# Designing a minibinder against an NlpC/P60 domain-containing protein

Our target is an NlpC/P60 domain-containing protein from unclassified Candidatus Epulonipiscium.

Target sequence: MDRLKGFKTCMLAAFIITGVPTFATEVGINTAIITQMSQTRNIETNEVIVLEQNEEVEVLSKVDDKYKVLIDDEIIAYVKQDNLEIKVEEKSTVASLSGSLANNIVSYAKQFIGTPYSYGGTTLGRGVDCSGFTSQVFKGMGISIPRTSKDQYRYGTTVSRDNLQPGDLVFYGYSGSVSHVALYIGNSQIIHASSSRGVEITSLSMNSSMPIIGYKRVV

Starting binder: QLTEEQYETIKAILKALIKIKKAQRAANKALGISDESPEMKLTDFQIDMAGWMLMFLDNAYEDQNQ

This is the structural model for those sequences.
């Protein structure tokens, strides 16, 4: 039973990652349970972190025999795969093609938290600018969108604030020109490549006076 | 309307400002100044503002030249 559910989860994830979406029983695989007390380090500060058994963490990516995890929406660390179990929630979800893909785009984007900002950059994990981040996240999910923030602003379907959904693009600037673009992840939060902090999660307003000038849906 | 020389000059100034402020940020961090301190937040805001201005400049110049 559990091995069959795990198989369905792997097949769904593989289809979504390759950009071949299907209707499916969707199962989330971006959280994990620590199976035994584990010592790791905050990769930014090198501070030692002890993770207790049954503690829940968000999985960002897999690197060799370790998972890159996000703890309390703040701390990034590596945990050996033997010390955690991917949480597979048993539920039957009939998701629209765009809805399922949007959720996987958001999960994929979170894997690159901590990527430095680089003007003109398009290399997830090494250096991206704001529209380089969004374009490469979508490209990694098999979806081509324009490279520049200006062209992204003219792409896709205009979305009102009331209909804003995870996976939508948020544009900032002033009348006639774009200054920044971000990916909406729900709960009034965005993920974006900030010039100062690199790829990070922050509030939809970015705690700034720069206006939102529009929203676009690609998927 | 910006000439190419004006565009490249402003672009170079913004890039230099970002580089200087990122170096200031790194020096502050080496001195143990917290990322949540007013000094670091101001430096981060200055870097972000310059980055937003640079993006705006690129888009505006491209639009002017069609």
């Amino acid at each position: 039973m559990d091995r069959l559910k795990g198989f369905k989860t792997c097949m769904l994830a593989a289809f979504i990652i390759t950009g071949v979406p299907t209707f499916a029983t969707e199962v989330g695989i971006n959280t994990a349970i620590i199976t035994q007390m584990s010592q790791t380090r905050n990769i930014e500060t090198n501070e030692v972190i002890v993770l207790e058994q049954n503690e829940e963490v968000e999985v960002l990516s897999k690197v060799d025999d370790k998972y890159k995890v996000l703890i309390d929406d703040e701390i990034i660390a590596y945990v050996k795969q033997d010390n955690l179990e991917i949480k597979v929630e048993e539920k039957s979800t009939v998701a629209s093609l765009s809805g399922s893909l949007a959720n996987n785009i958001v999960s994929y984007a979170k894997q690159f938290i901590g990527t430095p900002y680089s003007y003109g950059g398009t290399t997830l994990g090494r250096g991206v600018d704001c529209s380089g981040f969004t374009s490469q996240v979508f490209k990694g999910m098999g979806i081509s969108i324009p490279r520049t923030s200006k062209d992204q602003y003219r792409y896709g379907t205009t979305v009102s604030r009331d209909n804003l959904q995870p996976g939508d693009l948020v544009f900032y600037g002033y009348s006639g020109s774009v200054s920044h673009v971000a990916l909406y992840i729900g709960n009034s939060q965005i993920i974006h490549a900030s010039s100062s902090r690199g790829v990070e999660i922050t509030s939809l307003s970015m705690n700034s006076s720069m206006p939102i000038i529009g929203y676009k849906r690609v998927v | 309307q910006l000439t190419e020389e004006q565009y490249e000059t402003i672009k170079a100034i913004l890039k230099a400002l970002i580089k200087i402020k990122k170096a200031q940020r790194a020096a502050n961090k080496a001195l143990g100044i917290s990322d949540e301190s007013p000094e670091m937040k101001l430096t981060d805001f200055q870097i972000d503002m310059a980055g937003w201005m640079l993006m705006f400049l690129d888009n505006a110049y491209e639009d002017q030249n069609q």

Every structure and outcome here comes from computation, and none from experiment.

## The later turns of helix 2

We begin with tyrosine in place of the binder's Asn59, which is computed to be unfavorable. Asparagine hydrogen-bonds to the target's Ser149 and Val178 backbone while resting against Lys150. With tyrosine, no reliable complex emerges, perhaps because the ring cannot fit where the small amide does. The starting binder remains the template, our best design so far.

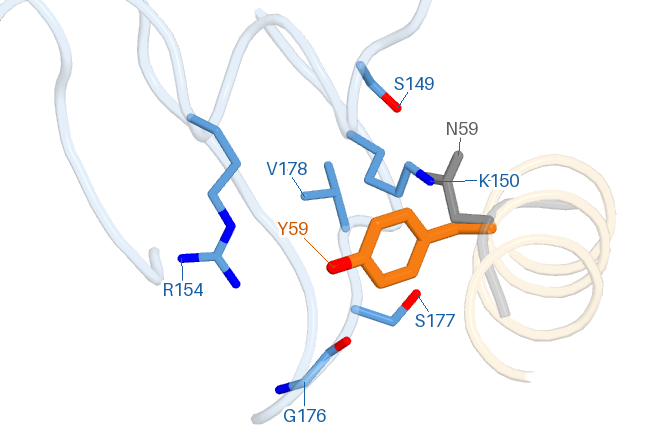
Tyrosine in place of Asn59, overlaid on the earlier pose near Ser149, Lys150 and Val178, with the old side chain gray, the new one orange and target residues blue. In every panel, a dashed line is a polar contact in that particular model; the description keeps to bonds found in a majority of the models.

Next, glutamate in place of Met55 is computed to be strongly favorable. Like methionine, it lies against the target's Cys130 and Ser179, but it adds a hydrogen bond to Ser149. Elsewhere, the binder's Asp48 gains a salt bridge to the target's Arg197, while Glu62 loses its bridge to Lys150. This serine-lined spot probably prefers a polar tip, and the design becomes the template.

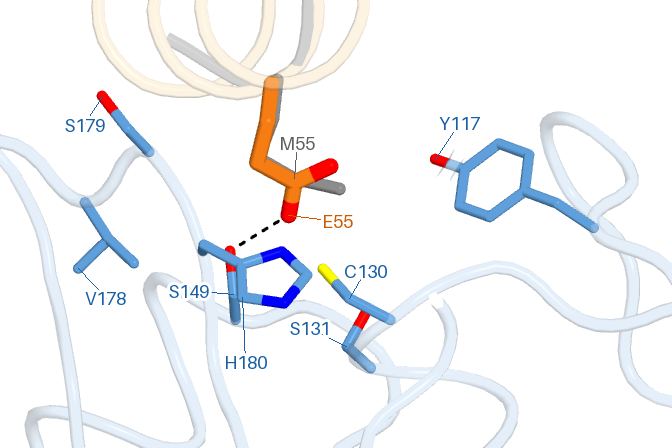
Glutamate in place of Met55, beside the target's Cys130, Ser149 and Ser179.

With histidine in place of Phe56, the computed result is strongly unfavorable. Phenylalanine sits against the target's Tyr174 and Ser177, whereas the histidine design has no dependable placement. A smaller, more polar ring may cover this patch poorly, so we keep Phe56.

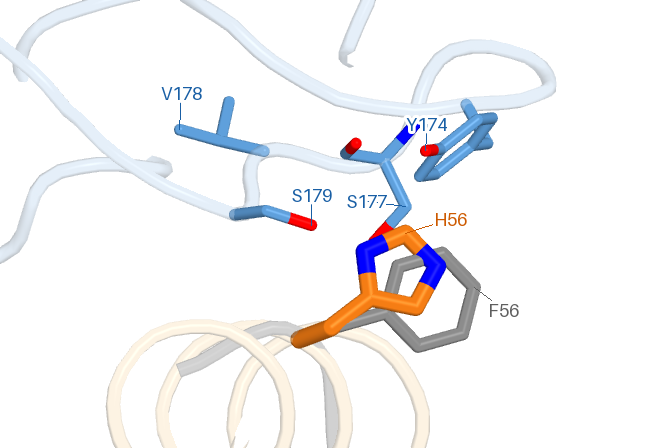
Histidine in place of Phe56, overlaid on the earlier pose near the target's Tyr174 and Ser177.

## Around the target's Ser195 and Arg197

On helix 1, glutamine in place of Lys22 is computed to be favorable. Both side chains hydrogen-bond to the backbone of the target's Ser195, so that bond needs no positive charge. The binder's Ile47 backbone now bonds to Ser195 as Asp48 lets go of it, and Glu62 regains its bridge to the target's Lys150. These shifts may account for the gain, and Gln22 joins the template.

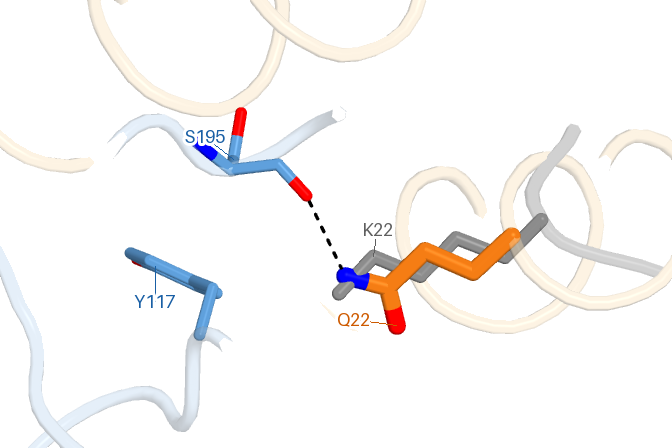
Glutamine in place of Lys22, with the target's Tyr117 and Ser195.

Histidine in place of the binder's Asp44 comes out as unfavorable in the computation. Contact with the target's Ser196 and Arg197 survives, but the salt bridge to Arg197 gives way to a hydrogen bond. Losing the charge pairing is the likely cost, and the template stands.

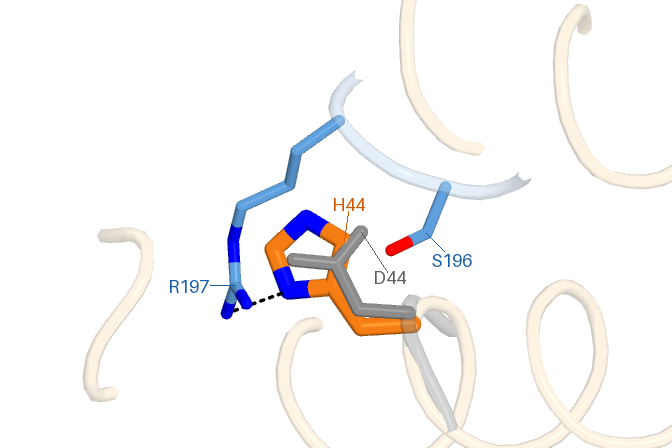
Histidine in place of Asp44, next to the target's Ser196 and Arg197.

One turn along, asparagine in place of Asp48 is also computed to be unfavorable. The amide keeps the hydrogen bonds to the target's Ser194 and Ser196, so the contacts offer no explanation. A charged carboxylate may simply accept those bonds better, or suit the nearby Arg197. Aspartate stays.

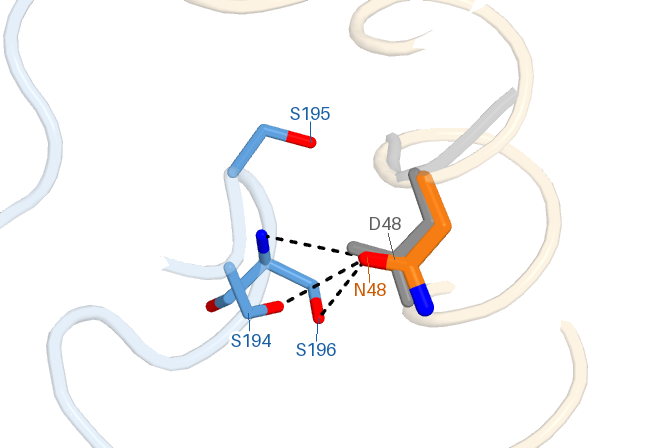
Asparagine in place of Asp48, among the target's Ser194, Ser195 and Ser196.

## The binder's N-terminus

Isoleucine in place of Leu2 is computed to be neutral. Neither residue makes lasting contact with the target, and we leave the template as it is.

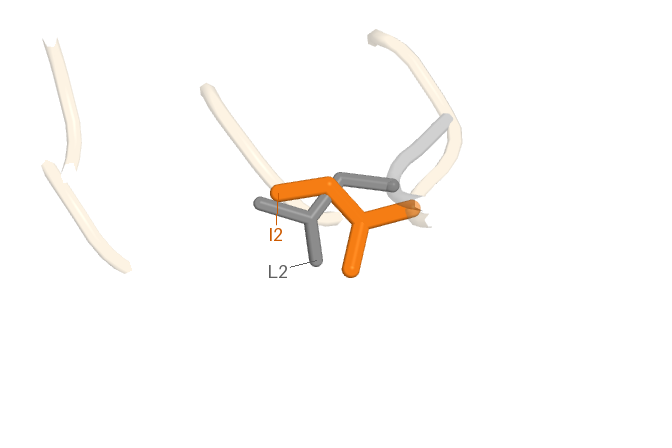
Isoleucine in place of Leu2, with no target residue close enough to draw.

## The target's serine loop and its neighbors

Now we combine methionine in place of Asp44, asparagine in place of Asp48 and glutamine in place of Glu62. The design is computed to be strongly unfavorable. Met44 and Gln62 still touch the target but lose their salt bridges, to Arg197 and Lys150 respectively, while Asn48 keeps its serine bonds. Stripping acids from a surface facing basic residues plausibly hurts, though we cannot apportion the loss. We discard all three.

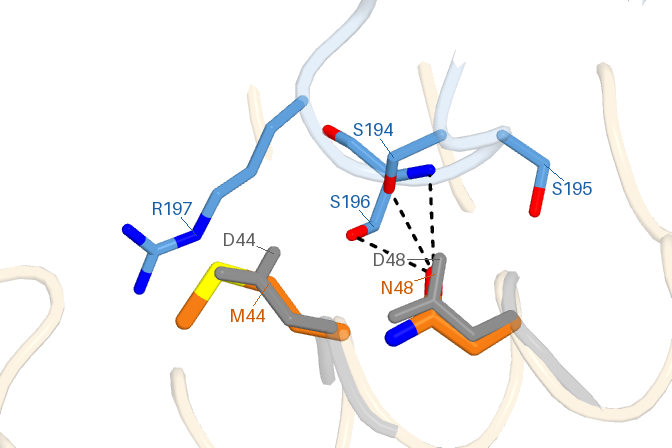
Methionine in place of Asp44 and asparagine in place of Asp48, along the target's Ser194 to Arg197.

In the binder's connecting loop, arginine in place of Asp35 is computed to be unfavorable. Aspartate uses its backbone to bond to the target's Arg197. Arginine instead forms a salt bridge with the target's Glu44, touches Thr45 and bonds to the Ser196 backbone, but brings positive charge close to Arg197. The binder's Ile47 also loses its backbone bond to the target's Ser195. Here the new contacts apparently fail to cover the costs, and the template is unchanged.

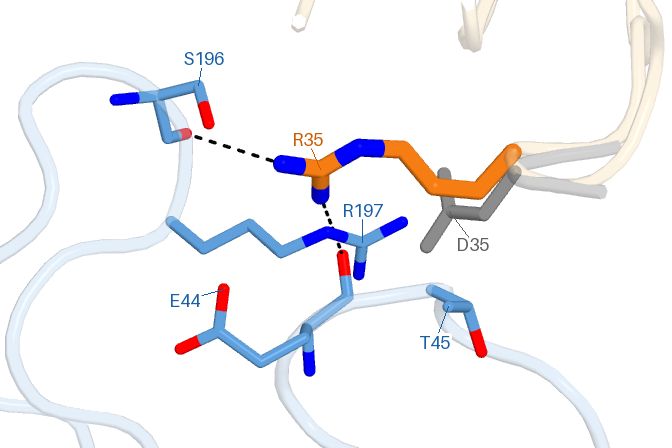
Arginine in place of Asp35, with the old binder overlaid on the new pose near the target's Glu44, Thr45 and Arg197.

Take phenylalanine in place of Ile18, tyrosine in place of Ile47 and methionine in place of Phe56: together they are computed to be unfavorable. Where Ile18 only grazes the target's Tyr117, Phe18 settles against it and Ser195. Tyr47 still meets Ser195 and Ser196, and Met56 still meets Ser177. But binder positions 22 and 47 lose their hydrogen bonds to Ser195, even as Asp48 gains one. The larger rings may crowd this loop, although no swap is isolated. We keep none.

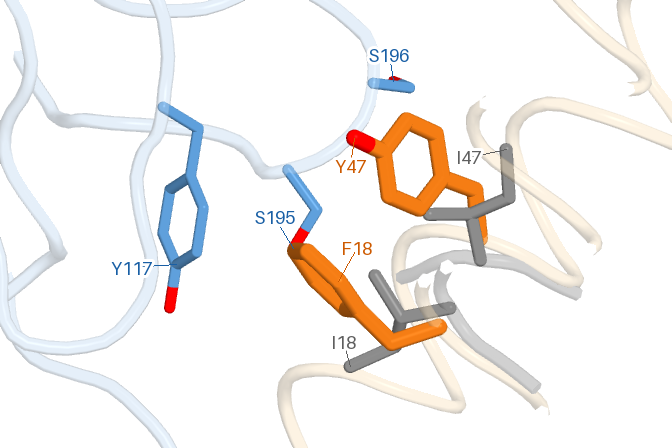
Phenylalanine in place of Ile18 and tyrosine in place of Ile47, with the old binder overlaid, near the target's Tyr117, Ser195 and Ser196.

For leucine in place of Asp48, the computed effect is strongly unfavorable, and no trustworthy complex forms. Leucine is close to aspartate in shape, but its side chain cannot hydrogen-bond to the target's Ser194 and Ser196. That probably explains why it fares worse than asparagine, and we retain Asp48.

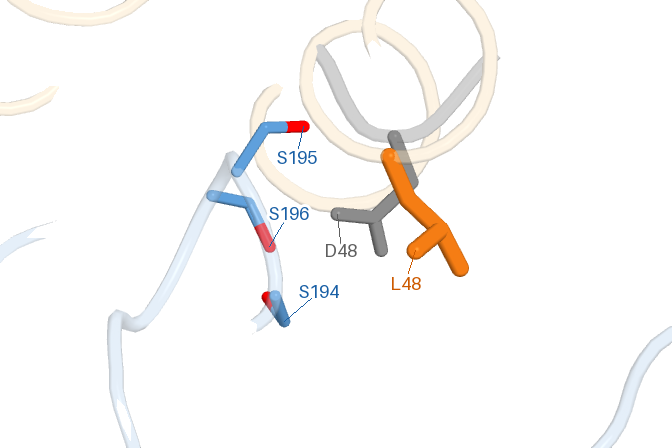
Leucine in place of Asp48, overlaid on the earlier pose by the target's Ser194, Ser195 and Ser196.

Glutamate in place of Ile47, tyrosine in place of Asp48 and valine in place of Leu54 are jointly computed to be strongly unfavorable. In the template, the first two positions hold the target's serine loop and Leu54 leans on its Tyr119. This design finds no convincing placement and is dropped. The earlier swaps make position 48 a suspect, but the others may contribute.

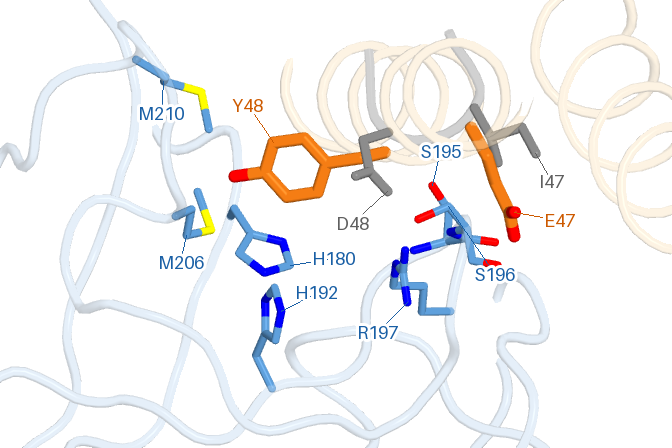
Glutamate in place of Ile47 and tyrosine in place of Asp48, overlaid on the earlier pose near the target's His180, Ser195 and Ser196.

Threonine in place of the binder's Asp44 is computed to be unfavorable. It only brushes the target's Ser196 and Arg197, and the salt bridge disappears. As with histidine, the missing negative charge is a reasonable explanation, so Asp44 stays.

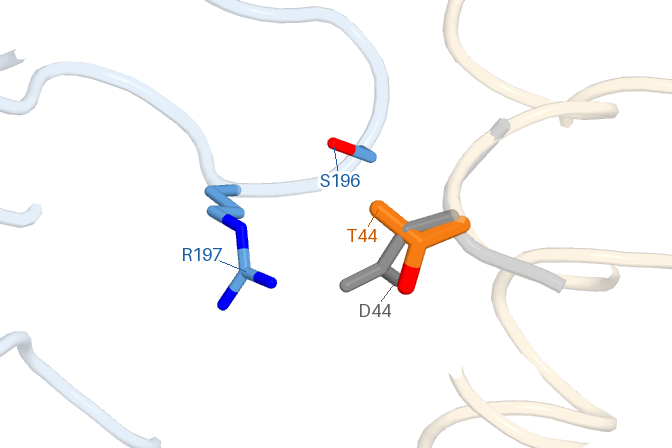
Threonine in place of Asp44, with the old binder overlaid, facing the target's Ser196 and Arg197.

What about asparagine in place of Arg25? It is computed to be unfavorable. The binder's arginine sits near the like charge of the target's Arg197, while asparagine makes no persistent contact. We might expect relief from repulsion to help, so the contacts leave this result unexplained. We keep Arg25.

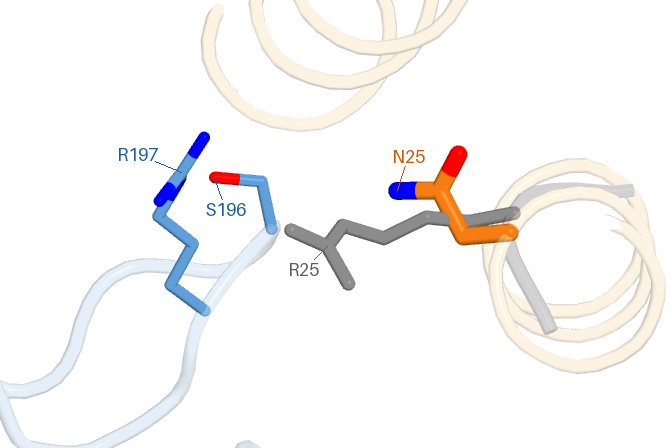
Asparagine in place of Arg25, near the target's Ser196 and Arg197.

## Around the target's Tyr119, Cys130 and Ser149

Here we have phenylalanine in place of Tyr7, glutamine in place of Glu55 and serine in place of Asp58, a set computed to be strongly unfavorable. Gln55 preserves glutamate's contacts and even removes a like charge near the target's Asp129. The visible losses gather at the target's Tyr119: position 7 no longer skims it, Ser58 bonds to it without lying against it, and the binder's Lys11 loses its hydrogen bond there. A looser hold on that ring may be responsible, but we cannot clear Gln55. The template stands.

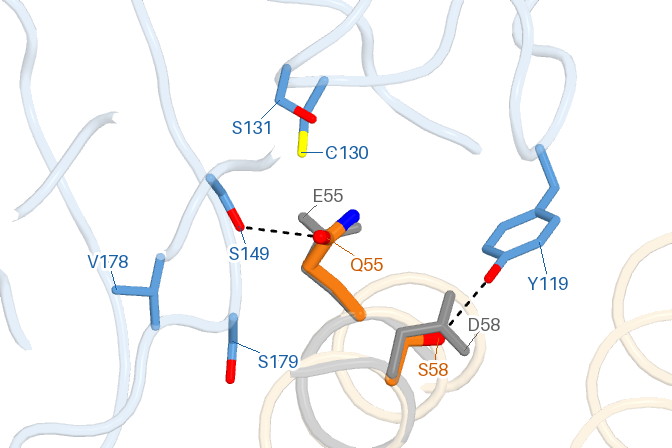
Glutamine in place of Glu55 and serine in place of Asp58, with the old binder overlaid, near the target's Tyr119, Cys130 and Ser149.

The computation rates proline in place of Glu55 as strongly unfavorable. Proline touches the target's Ser179 but gives up Cys130 and the bond to Ser149. Farther along the binder, Asp58, Asn59 and Asp63 lose contacts with the target's Tyr119, Ser149 and Arg154, respectively. Proline lacks the backbone hydrogen a helix needs, so it may distort this whole stretch. Glu55 remains.

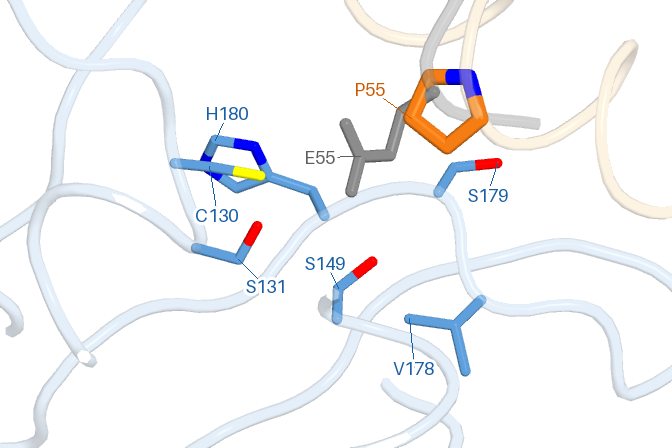
Proline in place of Glu55, beside the target's Cys130, Ser149 and Ser179.

With arginine in place of Asp48, arginine in place of Glu55 and glutamate in place of Asn59, the design is computed to be strongly unfavorable. The original residues bond to the target's Ser194, Ser196 and Ser149, whereas the variant yields no credible complex. Longer side chains with different charges probably disrupt these polar sites, and we carry none forward.

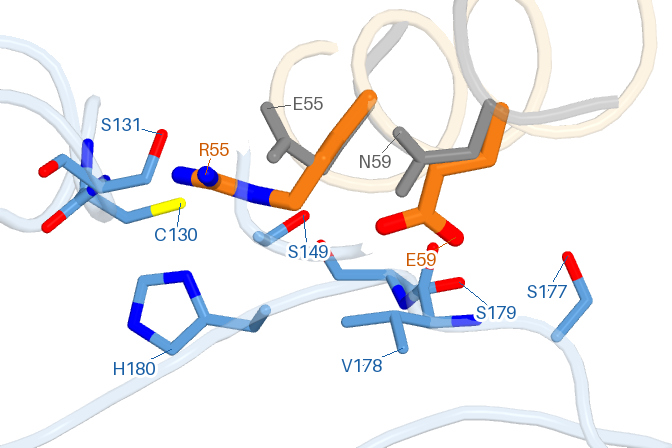
Arginine in place of Glu55 and glutamate in place of Asn59, overlaid on the earlier pose near the target's Cys130, Ser149 and Val178.

## The connecting loop and helix 2

Arginine in place of Asp35, alanine in place of Ile47 and alanine in place of Met53 are together computed to be favorable. Arg35 again trades away the backbone bond to the target's Arg197 and lies near its charge, but now pairs with Glu74. Ala47 still touches the target's Ser195 and Ser196, without the backbone bond, and position 53 stays clear of the target.

Elsewhere, the binder's Arg25 and Lys29 engage the target's Glu44, and Ile18 settles on Tyr117, although Asp48 loses its bond to Ser194. Arg35 alone was unfavorable, so context matters. Perhaps the smaller Ala47 lets the binder reseat, but neither alanine is tested alone. This becomes the template.

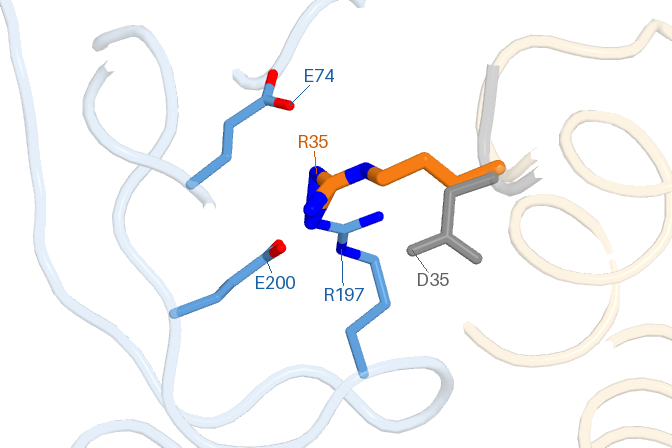
Arginine in place of Asp35, with the old binder overlaid, near the target's Glu74, Arg197 and Glu200.

## The whole interface

That design is our best overall. It carries Gln22, Arg35, Ala47, Ala53 and Glu55, and is computed to be far more favorable than the start, with a confidently predicted interface.

Final binder: QLTEEQYETIKAILKALIKIKQAQRAANKALGISRESPEMKLTDFQADMAGWALEFLDNAYEDQNQ

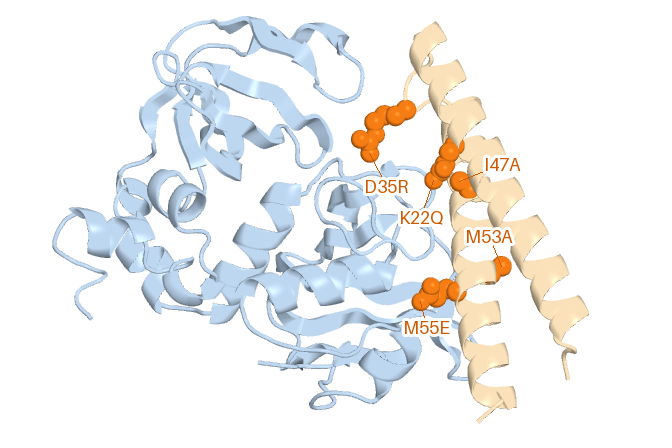
The final complex, with the target pale blue, the binder pale orange and side chains that differ from the start as orange spheres.

So what does this target want? Above all, the predictions favor well-fitted polar groups on helix 2: Asp48 at the target's serine loop, Glu55 reaching past Cys130 to Ser149, and compact Asn59 by Ser149 and Val178. They prefer aspartate at binder position 44, although its salt bridge is absent from the final model, and neutral glutamine at 22.

Around that core, the models keep Phe56 against the target's Ser177 and Trp52, never varied, against His180, Met206 and Met210. The binder's Lys11, Lys15, Leu54 and Asp58 surround the target's Tyr119. Its acidic Glu62 and Asp63 face the target's Lys150 and Arg154, while its basic Arg25, Lys29 and Arg35 meet Glu44 and Glu74, with Arg35 favored only alongside the alanines.

The predictions argue against neutral or greasy replacements for Asp48, proline at 55, histidine at 56, a bulky ring at 59, and removing Arg25 merely because a like charge is near.